# Antibody variants against the protein P56860

The target was the protein with UniProt accession P56860.

Target sequence: MMTAEVRTPEQGGGPLTTEPRAPRSAPGHADASAPAFGPETDPRDIIRWALAAHPDLLMPSAFNLNGVVLLDLAAQAGYRGEVVFVDTGYHFPETLATRDRLESRYPELTFVTLNAGASPDDGQTPPDLYASDPDACCAARKVDPLQRYLKEQGPSALLNARSRDQASTRADIPFVEEGGARRRVNPLAHWTREQLEAYAAEHDLPVNPLYFDGFLSIGCWPCTRAVKPGEDARAGRWAGKGKTECGLWQGENKL

Starting antibody Fv, numbered sequentially along each chain: VH: QVQLVQSGAEVKKPGASVKLSCKASGYTFTQYYINWVRQAPGKGLEWIARIQPWGGRTYYNEKFKGRATLTADKSTSTAYMQLSSLRSEDTAVYFCARDYWYYGMDVWGQGTTVTVSS VL: DIVMTQSPSSLSASVGDRVTITCKASQDIRNYVAWYQQKPGKAPKALIYAASSLQSGVPDRFTGSGSGTDFTLTISSLQPEDFADYFCQQYNSEPYTFGGGTKVEIK

Predicted structure:
């Protein structure tokens, strides 16, 4: 059983502080109202629109560069909801340290850590699955815990940190993606890596230290290496395995 | 080779100011904090402040706020600390040290002795 | 300010001895503790970061442990070059603060 560890300030202890999300409002209210966003649109304006259209908006994050920048922009734009992180059991210590610094910096946000629920020796997941079947490993330790949480919470939209500059597999990401179980909002869709780096440096954001050691796309330690100069930013992910995305962005499981 | 080279010893009278330098080499200067730490004779280590050289953002120990001023010159890869209104209890060896916040202060300068005497 | 209470303030030991130095933080600092060695007239040298991670080039006879408020540095078999002062430091919260130090002397 997956158990979300939710810490909110000053819990009153009544059932209302832990109640499931209320049923969604009547359909149709958000479908017609997405503005025409363009390359020069301030991401905070996109976030403000998303908050107005989707009061139940949730933000999943792995605390990579994009995610940290989005988190700061979202806090500025008035986001006060949950930041949902999946602890797969395979994160770099530097990733967990980045989470700790972000929690300290944004006390107005609720950081939710989802545990994959399984240690490598729980009898449910083979110990070397990340090497032999990385798609099954991602499903068990990352995709499934997050999908279960999203099903329980039922948000009508997600706030995602994807940008077109991250990888060739993401070149066509729109600002607002329809379809699937929920709307997906990508305020950073048109930001370049250079813009993200400049923003993070200007604001002294807690960036994962591994980025300064050539880790341009950081996931779990068994599937991540530093990229060589001139390589695609995600070339260090699942090197030699033929995999370019985890299941979160594929088929009917899209976030 | 990663290196921090500090300016030479200083002798000052009470009430004066001193400006210490810390020149970095062998790494990307703007990607690390520079910390300033002092050690009075026979005493332990005391953190003064740090600077992020990219944007110049500074973080001060409240004990030194108003007296210590940190700056960085990206073009010369050099960090500076100015300490004003010097007193005899400011007599110490002053170190600069870089860090990546998670990895601690991994490289230190050789130290600069500041002596404050009448 | 987070107070780092380091003990002992000094100890005498022989080459080959196991030496343990402790730091207690006045509040929870997770694992954001570093350990330094300092010889007379020299800058501190980094040994350990994040409570238990060994800095590059540091011999594996140095071991850090602990989390929360209680931390230790252990030297498993003291060598002649290990006679020095040792300091813990927290970097969980500003201002960063150091323990009072431990002088390790030859018996």
């Amino acid at each position: 059983m997956m158990t979300a560890e939710v810490r909110t300030p000053e819990q009153g202890g009544g059932p209302l502080t832990t109640e499931p999300r209320a049923p969604r409002s009547a359909p149709g209210h958000a479908d017609a109202s997405a503005p025409a966003f363009g390359p020069e649109t301030d991401p905070r304006d996109i976030i403000r629109w998303a908050l107005a259209a989707h009061p139940d908006l949730l933000m999943p994050s792995a605390f990579n560069l994009n995610g940290v920048v989005l988190l700061d922009l979202a806090a500025q734009a008035g986001y006060r909801g949950e930041v949902v992180f999946v602890d797969t059991g395979y994160h770099f210590p530097e990733t967990l340290a980045t989470r700790d610094r972000l929690e300290s910096r944004y006390p107005e946000l609720t950081f939710v850590t989802l545990n994959a629920g399984a240690s490598p020796d729980d009898g449910q997941t083979p110990p070397d699955l990340y090497a032999s079947d990385p798609d099954a490993c991602c499903a068990a330790r990352k995709v499934d815990p997050l999908q279960r949480y999203l099903k329980e919470q039922g948000p009508s939209a997600l706030l995602n940190a994807r940008s077109r500059d991250q990888a060739s597999t993401r070149a066509d990401i729109p600002f607002v993606e329809e379809g699937g179980a929920r709307r997906r909002v990508n305020p950073l869709a048109h930001w370049t890596r250079e813009q993200l780096e400049a923003y993070a440096a200007e604001h002294d954001l807690p960036v994962n230290p591994l980025y300064f050691d050539g880790f341009l796309s950081i996931g779990c330690w068994p599937c991540t290496r530093a990229v060589k100069p001139g390589e695609d930013a995600r070339a260090g992910r699942w090197a030699g395995k033929g995999k370019t995305e985890c299941g979160l962005w594929q088929g009917e499981n899209k976030l | 080779q990663v290196q921090l080279v500090q300016s030479g010893a200083e002798v000052k009278k009470p009430g004066a100011s001193v400006k210490l330098s810390c020149k970095a080499s062998g790494y990307t200067f703007t990607q690390y904090y520079i910390n300033w730490v002092r050690q009075a004779p026979g005493k332990g280590l005391e953190w003064i402040a740090r600077i992020q050289p990219w944007g110049g953002r500074t973080y001060y120990n409240e004990k030194f706020k108003g007296r210590a001023t940190l700056t960085a010159d990206k073009s010369t890869s050099t960090a500076y600390m100015q300490l004003s209104s010097l007193r005899s209890e400011d007599t110490a060896v002053y170190f600069c040290a870089r860090d990546y916040w998670y990895y601690g202060m991994d490289v230190w300068g050789q130290g600069t002795t500041v002596t404050v005497s009448s | 300010d987070i107070v780092m209470t380091q003990s002992p303030s000094s100890l005498s030991a022989s080459v080959g001895d196991r030496v343990t130095i402790t730091c207690k933080a006045s509040q929870d600092i997770r694992n954001y503790v570093a350990w330094y060695q300092q010889k007379p007239g020299k800058a501190p040298k980094a040994l350990i970061y994040a409570a238990s991670s060994l800095q590059s080039g540091v011999p594996d006879r140095f071991t850090g442990s602990g989390s929360g408020t209680d931390f230790t540095l252990t030297i498993s078999s003291l060598q002649p070059e290990d006679f020095a002062d040792y300091f813990c430091q927290q970097y969980n919260s500003e201002p960063y603060t150091f323990g009072g130090g431990t002088k390790v002397e030859i018996k």

All structures and binding outcomes described here were predicted by computation, and none came from an assay.

## VH CDR1 and CDR3

Trial 1 made the double mutation VH Y33K+Y102W. VH Y33 had lain against target D204 and hydrogen-bonded to it, while VH Y102 had rested on target P93, E94 and A97. The pair was predicted to be strongly deleterious. The model could not place this variant reliably, and the loss could not be assigned to either mutation.

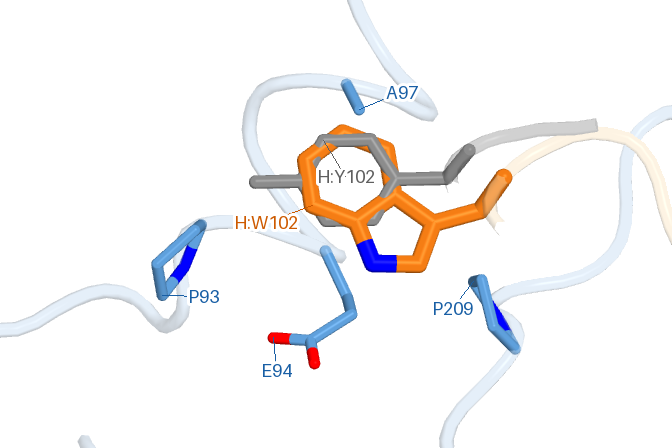
VH Y102W near target P93, E94, A97 and P209, with the old side chain in gray, the new one in orange and target residues in blue. Each close-up shows one of several predicted models, with close polar atoms joined by dashes; only those that persist from model to model count as bonds in the text.

Trial 2 introduced VH Y102N alone, replacing the ring over target P93, E94 and A97 with a small amide. By the model, this variant was far less likely to bind than the starting design. No dependable binding geometry emerged, which suggested that the ring helped anchor the antibody on this helix.

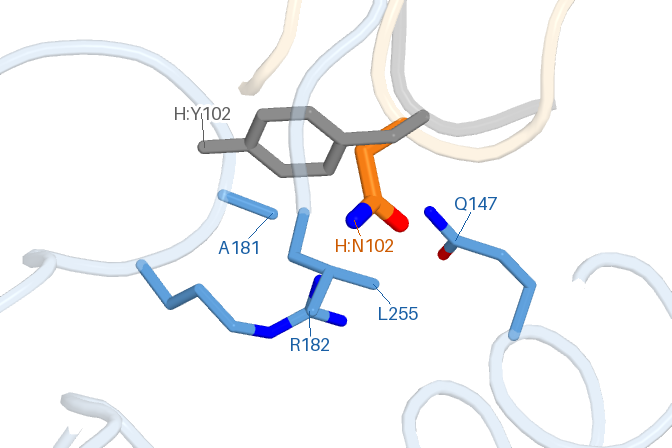
VH Y102N with target Q147, A181, R182 and L255, the earlier binder superimposed on the new pose.

Trial 3 combined VH Y33K+Y102F, altering the tyrosines that met target D204 and the P93/E94/A97 patch, respectively. Binding was predicted to be much weaker, so the starting design remained the incumbent. The modelled placement was again uncertain. Since phenylalanine keeps the ring, the lysine was a plausible cause, but it was never tested alone.

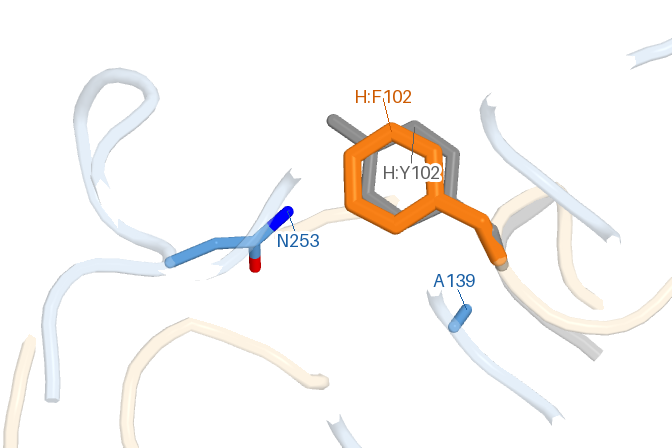
VH Y102F with target A139 and N253, the earlier binder superimposed on the new pose.

Trial 4 tested VH Q31F, where the glutamine had touched target F212. The mutation was predicted to be strongly beneficial and was carried forward. The phenylalanine kept that contact, and VH Y100 gained one with target V207. An aromatic ring probably made a better partner for the hydrophobic target F212 than a polar amide did.

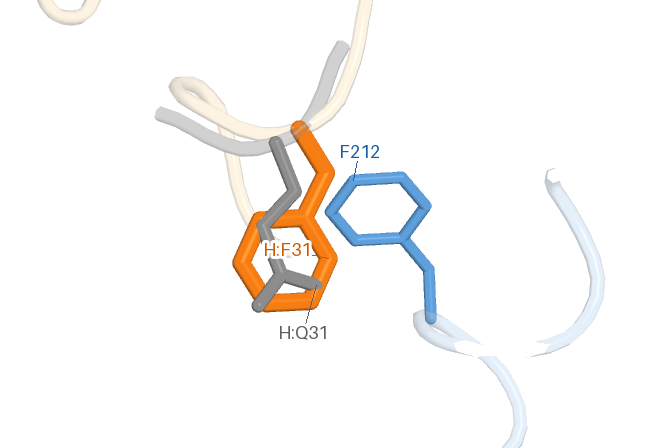
VH Q31F beside target F212.

Trial 5 added VH Y102L to the new incumbent, exchanging the ring on target P93, E94 and A97 for a branched aliphatic group. The variant was predicted to bind far more weakly. Leucine reached target E94 and A97 but lost P93, and among other shifts, VL R30 came near the similarly charged target R7. Hydrophobicity alone apparently could not replace the broad, flat tyrosine.

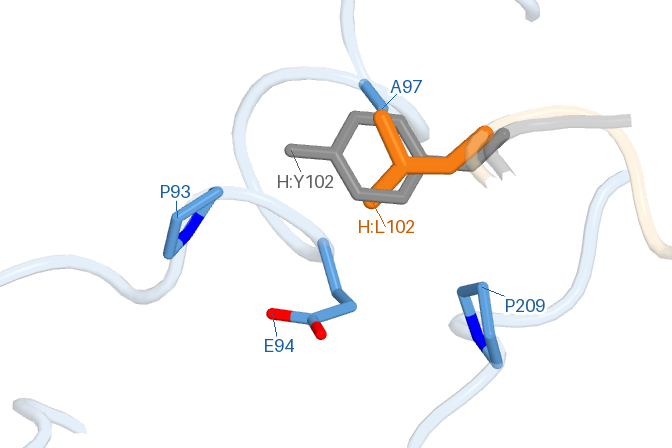
VH Y102L with target P93, E94, A97 and P209.

## VH CDR3 and the surface around target F212

Trial 6 made VH Y100H. In the incumbent, this tyrosine contacted target V207, P209 and F212 and hydrogen-bonded to the V207 backbone. The mutation was predicted to be neutral and was not kept. Histidine retained only target P209 and F212, while VL R30 gained a hydrogen bond to target S104. The interactions with target V207 seemed dispensable.

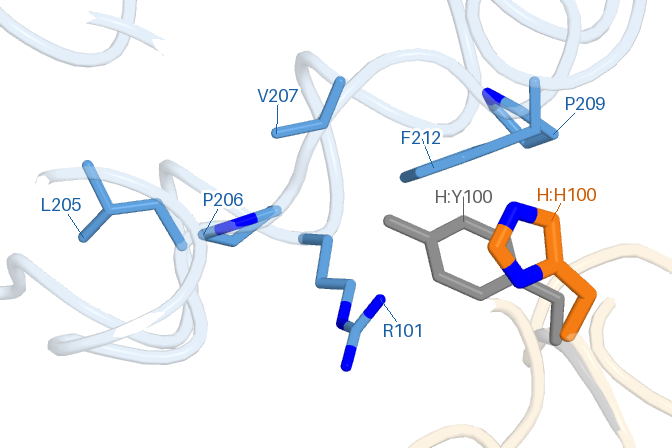
VH Y100H among target residues including V207, P209 and F212.

Trial 7, VH Y100Q, removed the aromatic ring that lay against target V207, P209 and F212. Predicted binding was essentially unchanged, and the incumbent stayed. Glutamine touched only target F212, with shifts elsewhere at VH W54 and VL R30. The tyrosine's wider footprint thus appeared to bring little net benefit.

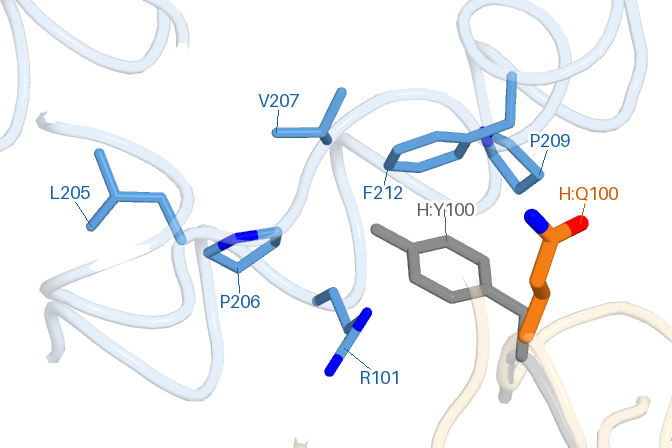
VH Y100Q with target V207, P209, F212 and their neighbours.

Trial 8 replaced the same tyrosine, with its backbone hydrogen bond and nonpolar contacts, through VH Y100R. This variant was predicted to bind more tightly and became the incumbent. Arginine stayed against target F212 and formed a salt bridge with target D213, while VH R57 gained a hydrogen bond to the backbone of target H203. Length and positive charge together probably explained the gain, as neither histidine nor glutamine had engaged the aspartate.

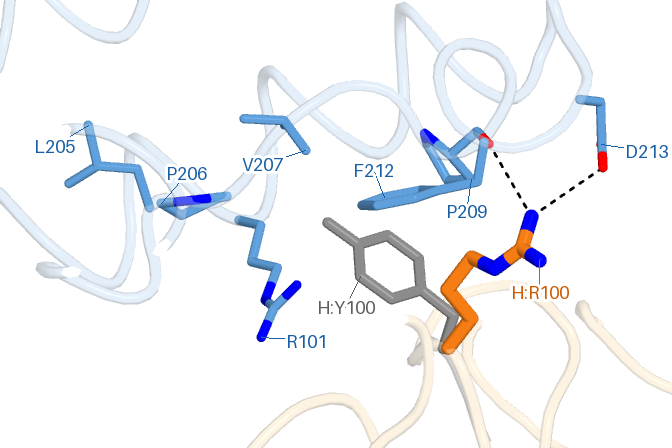
VH Y100R among target residues including V207, P209, F212 and D213.

## VH CDR3 and the helix at target P93

Trial 9 tested VH Y102R, at the tyrosine covering target P93, E94 and A97. The model rated it far less likely to bind than the incumbent. The antibody adopted another pose, in which the arginine only grazed target P229. Despite the nearby acidic target E94, a flexible cation seemed a poor substitute for a ring lying over proline and alanine.

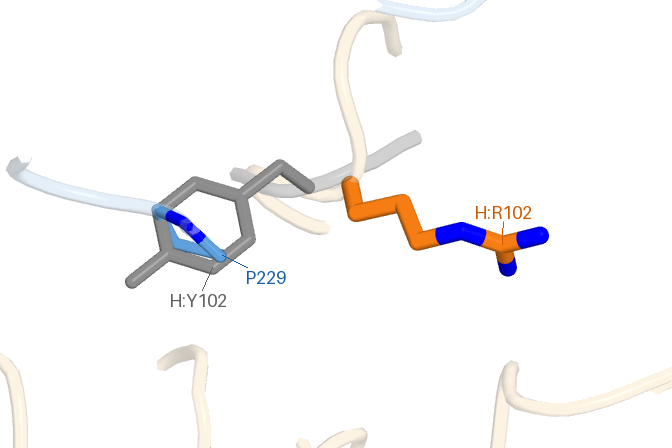
VH Y102R with target P229, the earlier binder superimposed on the new pose.

## VH CDR2, VL CDR1 and the target's acidic patches

Trial 10 introduced VH Q52K, where the glutamine had leaned on target D204. The predicted effect was neutral, leaving the incumbent in place. Lysine formed a salt bridge with that aspartate, but VH W54 lost contact with target E202, and VH R57 switched backbone partners. These shifts, or the cost of stripping water from the charges, may have cancelled the value of the bridge.

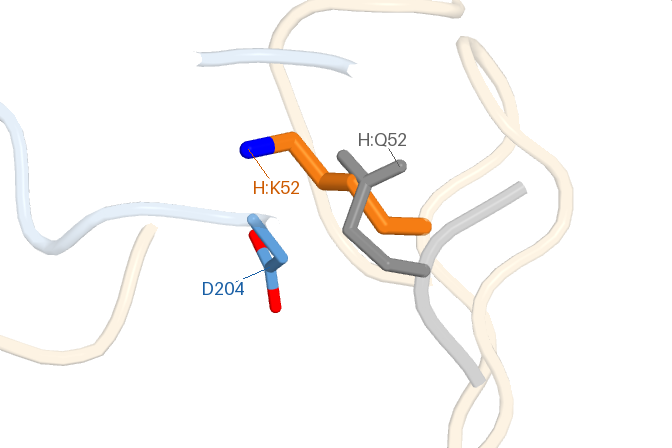
VH Q52K beside target D204.

Trial 11 made VL R30H, at an arginine that formed salt bridges with target D100 and E103. The mutation was predicted to be highly deleterious. Histidine hydrogen-bonded to target R7 instead, and a new salt bridge between VH R50 and target D204 did not compensate. Being shorter and mostly uncharged, histidine was probably unable to serve the acidic pair.

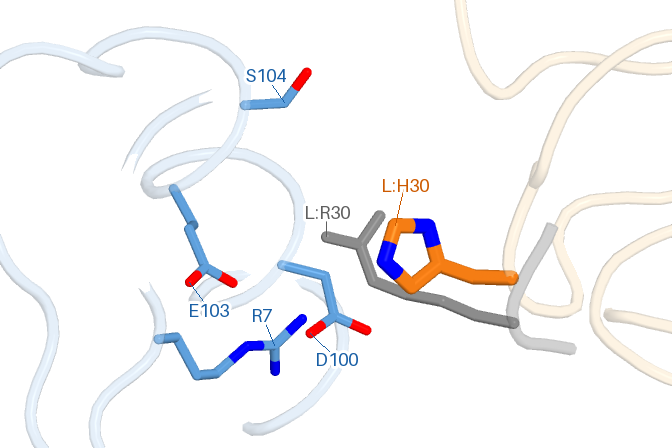
VL R30H with target R7, D100, E103 and S104.

Trial 12, VH Q52N, shortened the amide side chain touching target D204 by one methylene. By the model, the variant was more likely to bind, and it became the incumbent. Asparagine kept the contact and added a hydrogen bond to the aspartate. Nearby, VH W54 traded target E202 for E197, A200 and V207, and VH R57 was no longer close to the positive target R105. The shorter residue may have let the loop settle more snugly than glutamine or lysine allowed.

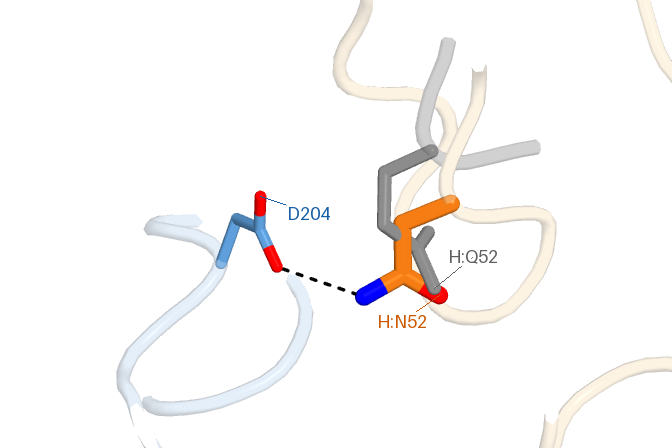
VH Q52N beside target D204.

Trial 13 tested VH R57Q. The arginine had touched target D204 and hydrogen-bonded to the backbone of target E202. The variant was predicted to bind about as well as the incumbent and was not adopted. Glutamine preserved both interactions and also rested against target E202, suggesting that positive charge was not essential here.

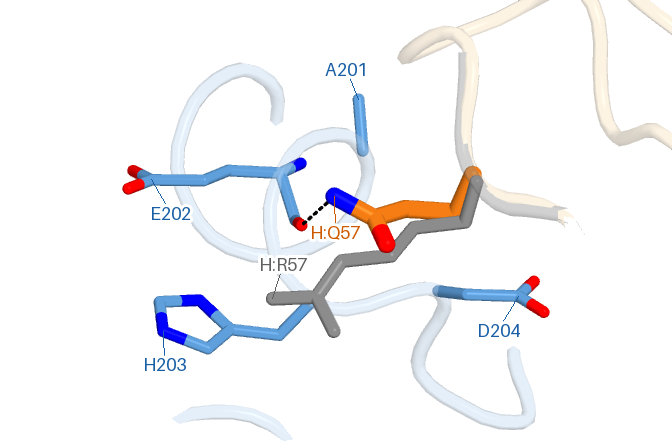
VH R57Q with target A201, E202, H203 and D204.

Trial 14 made VH G55L, at a glycine in marginal contact with target A201 and E202. Much weaker binding was predicted, and the incumbent stood. Leucine met target E202, and VH R57 and Y59 gained contacts, but VH W54 lost target E197, A200 and V207. Added bulk, or the loss of glycine's backbone freedom, probably dislodged the tryptophan.

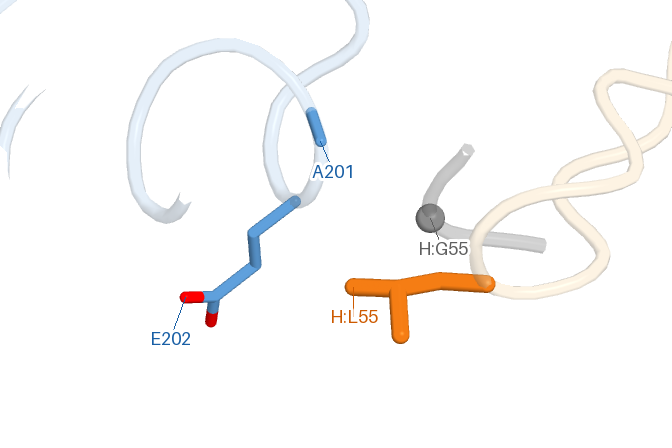
VH G55L beside target A201 and E202.

## The interface as a whole

The best design of the series carried VH Q31F+Q52N+Y100R. It was predicted to bind far more tightly than the starting design, and its interface was modelled with confidence.

Final sequence: VH: QVQLVQSGAEVKKPGASVKLSCKASGYTFTFYYINWVRQAPGKGLEWIARINPWGGRTYYNEKFKGRATLTADKSTSTAYMQLSSLRSEDTAVYFCARDRWYYGMDVWGQGTTVTVSS VL: DIVMTQSPSSLSASVGDRVTITCKASQDIRNYVAWYQQKPGKAPKALIYAASSLQSGVPDRFTGSGSGTDFTLTISSLQPEDFADYFCQQYNSEPYTFGGGTKVEIK

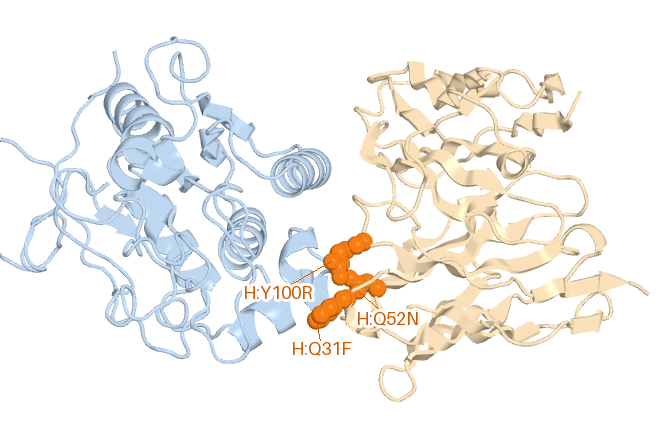
The whole final complex, with the target in pale blue, the binder in pale orange and the side chains that differ from the start as orange spheres.

Against this target, the predictions favored aromatic side chains on the nonpolar patches: VH F31 on target F212, VH Y102 over target P93, E94 and A97, and VH W54 along target A200, A201 and V207. They favored long, positive side chains at VH 100, which reached target D213, and at VL 30, which bridged target D100 and E103. Target D204 was well served by neutral hydrogen-bond donors, the short VH N52 together with VH Y33, whereas lysine at VH 52 brought no gain. VH 57 accepted either arginine or glutamine.

The predictions argued against asparagine, leucine or arginine at VH 102, histidine at VL 30 and a bulky residue at VH 55. They also disfavored VH Y33K paired with either phenylalanine or tryptophan at VH 102.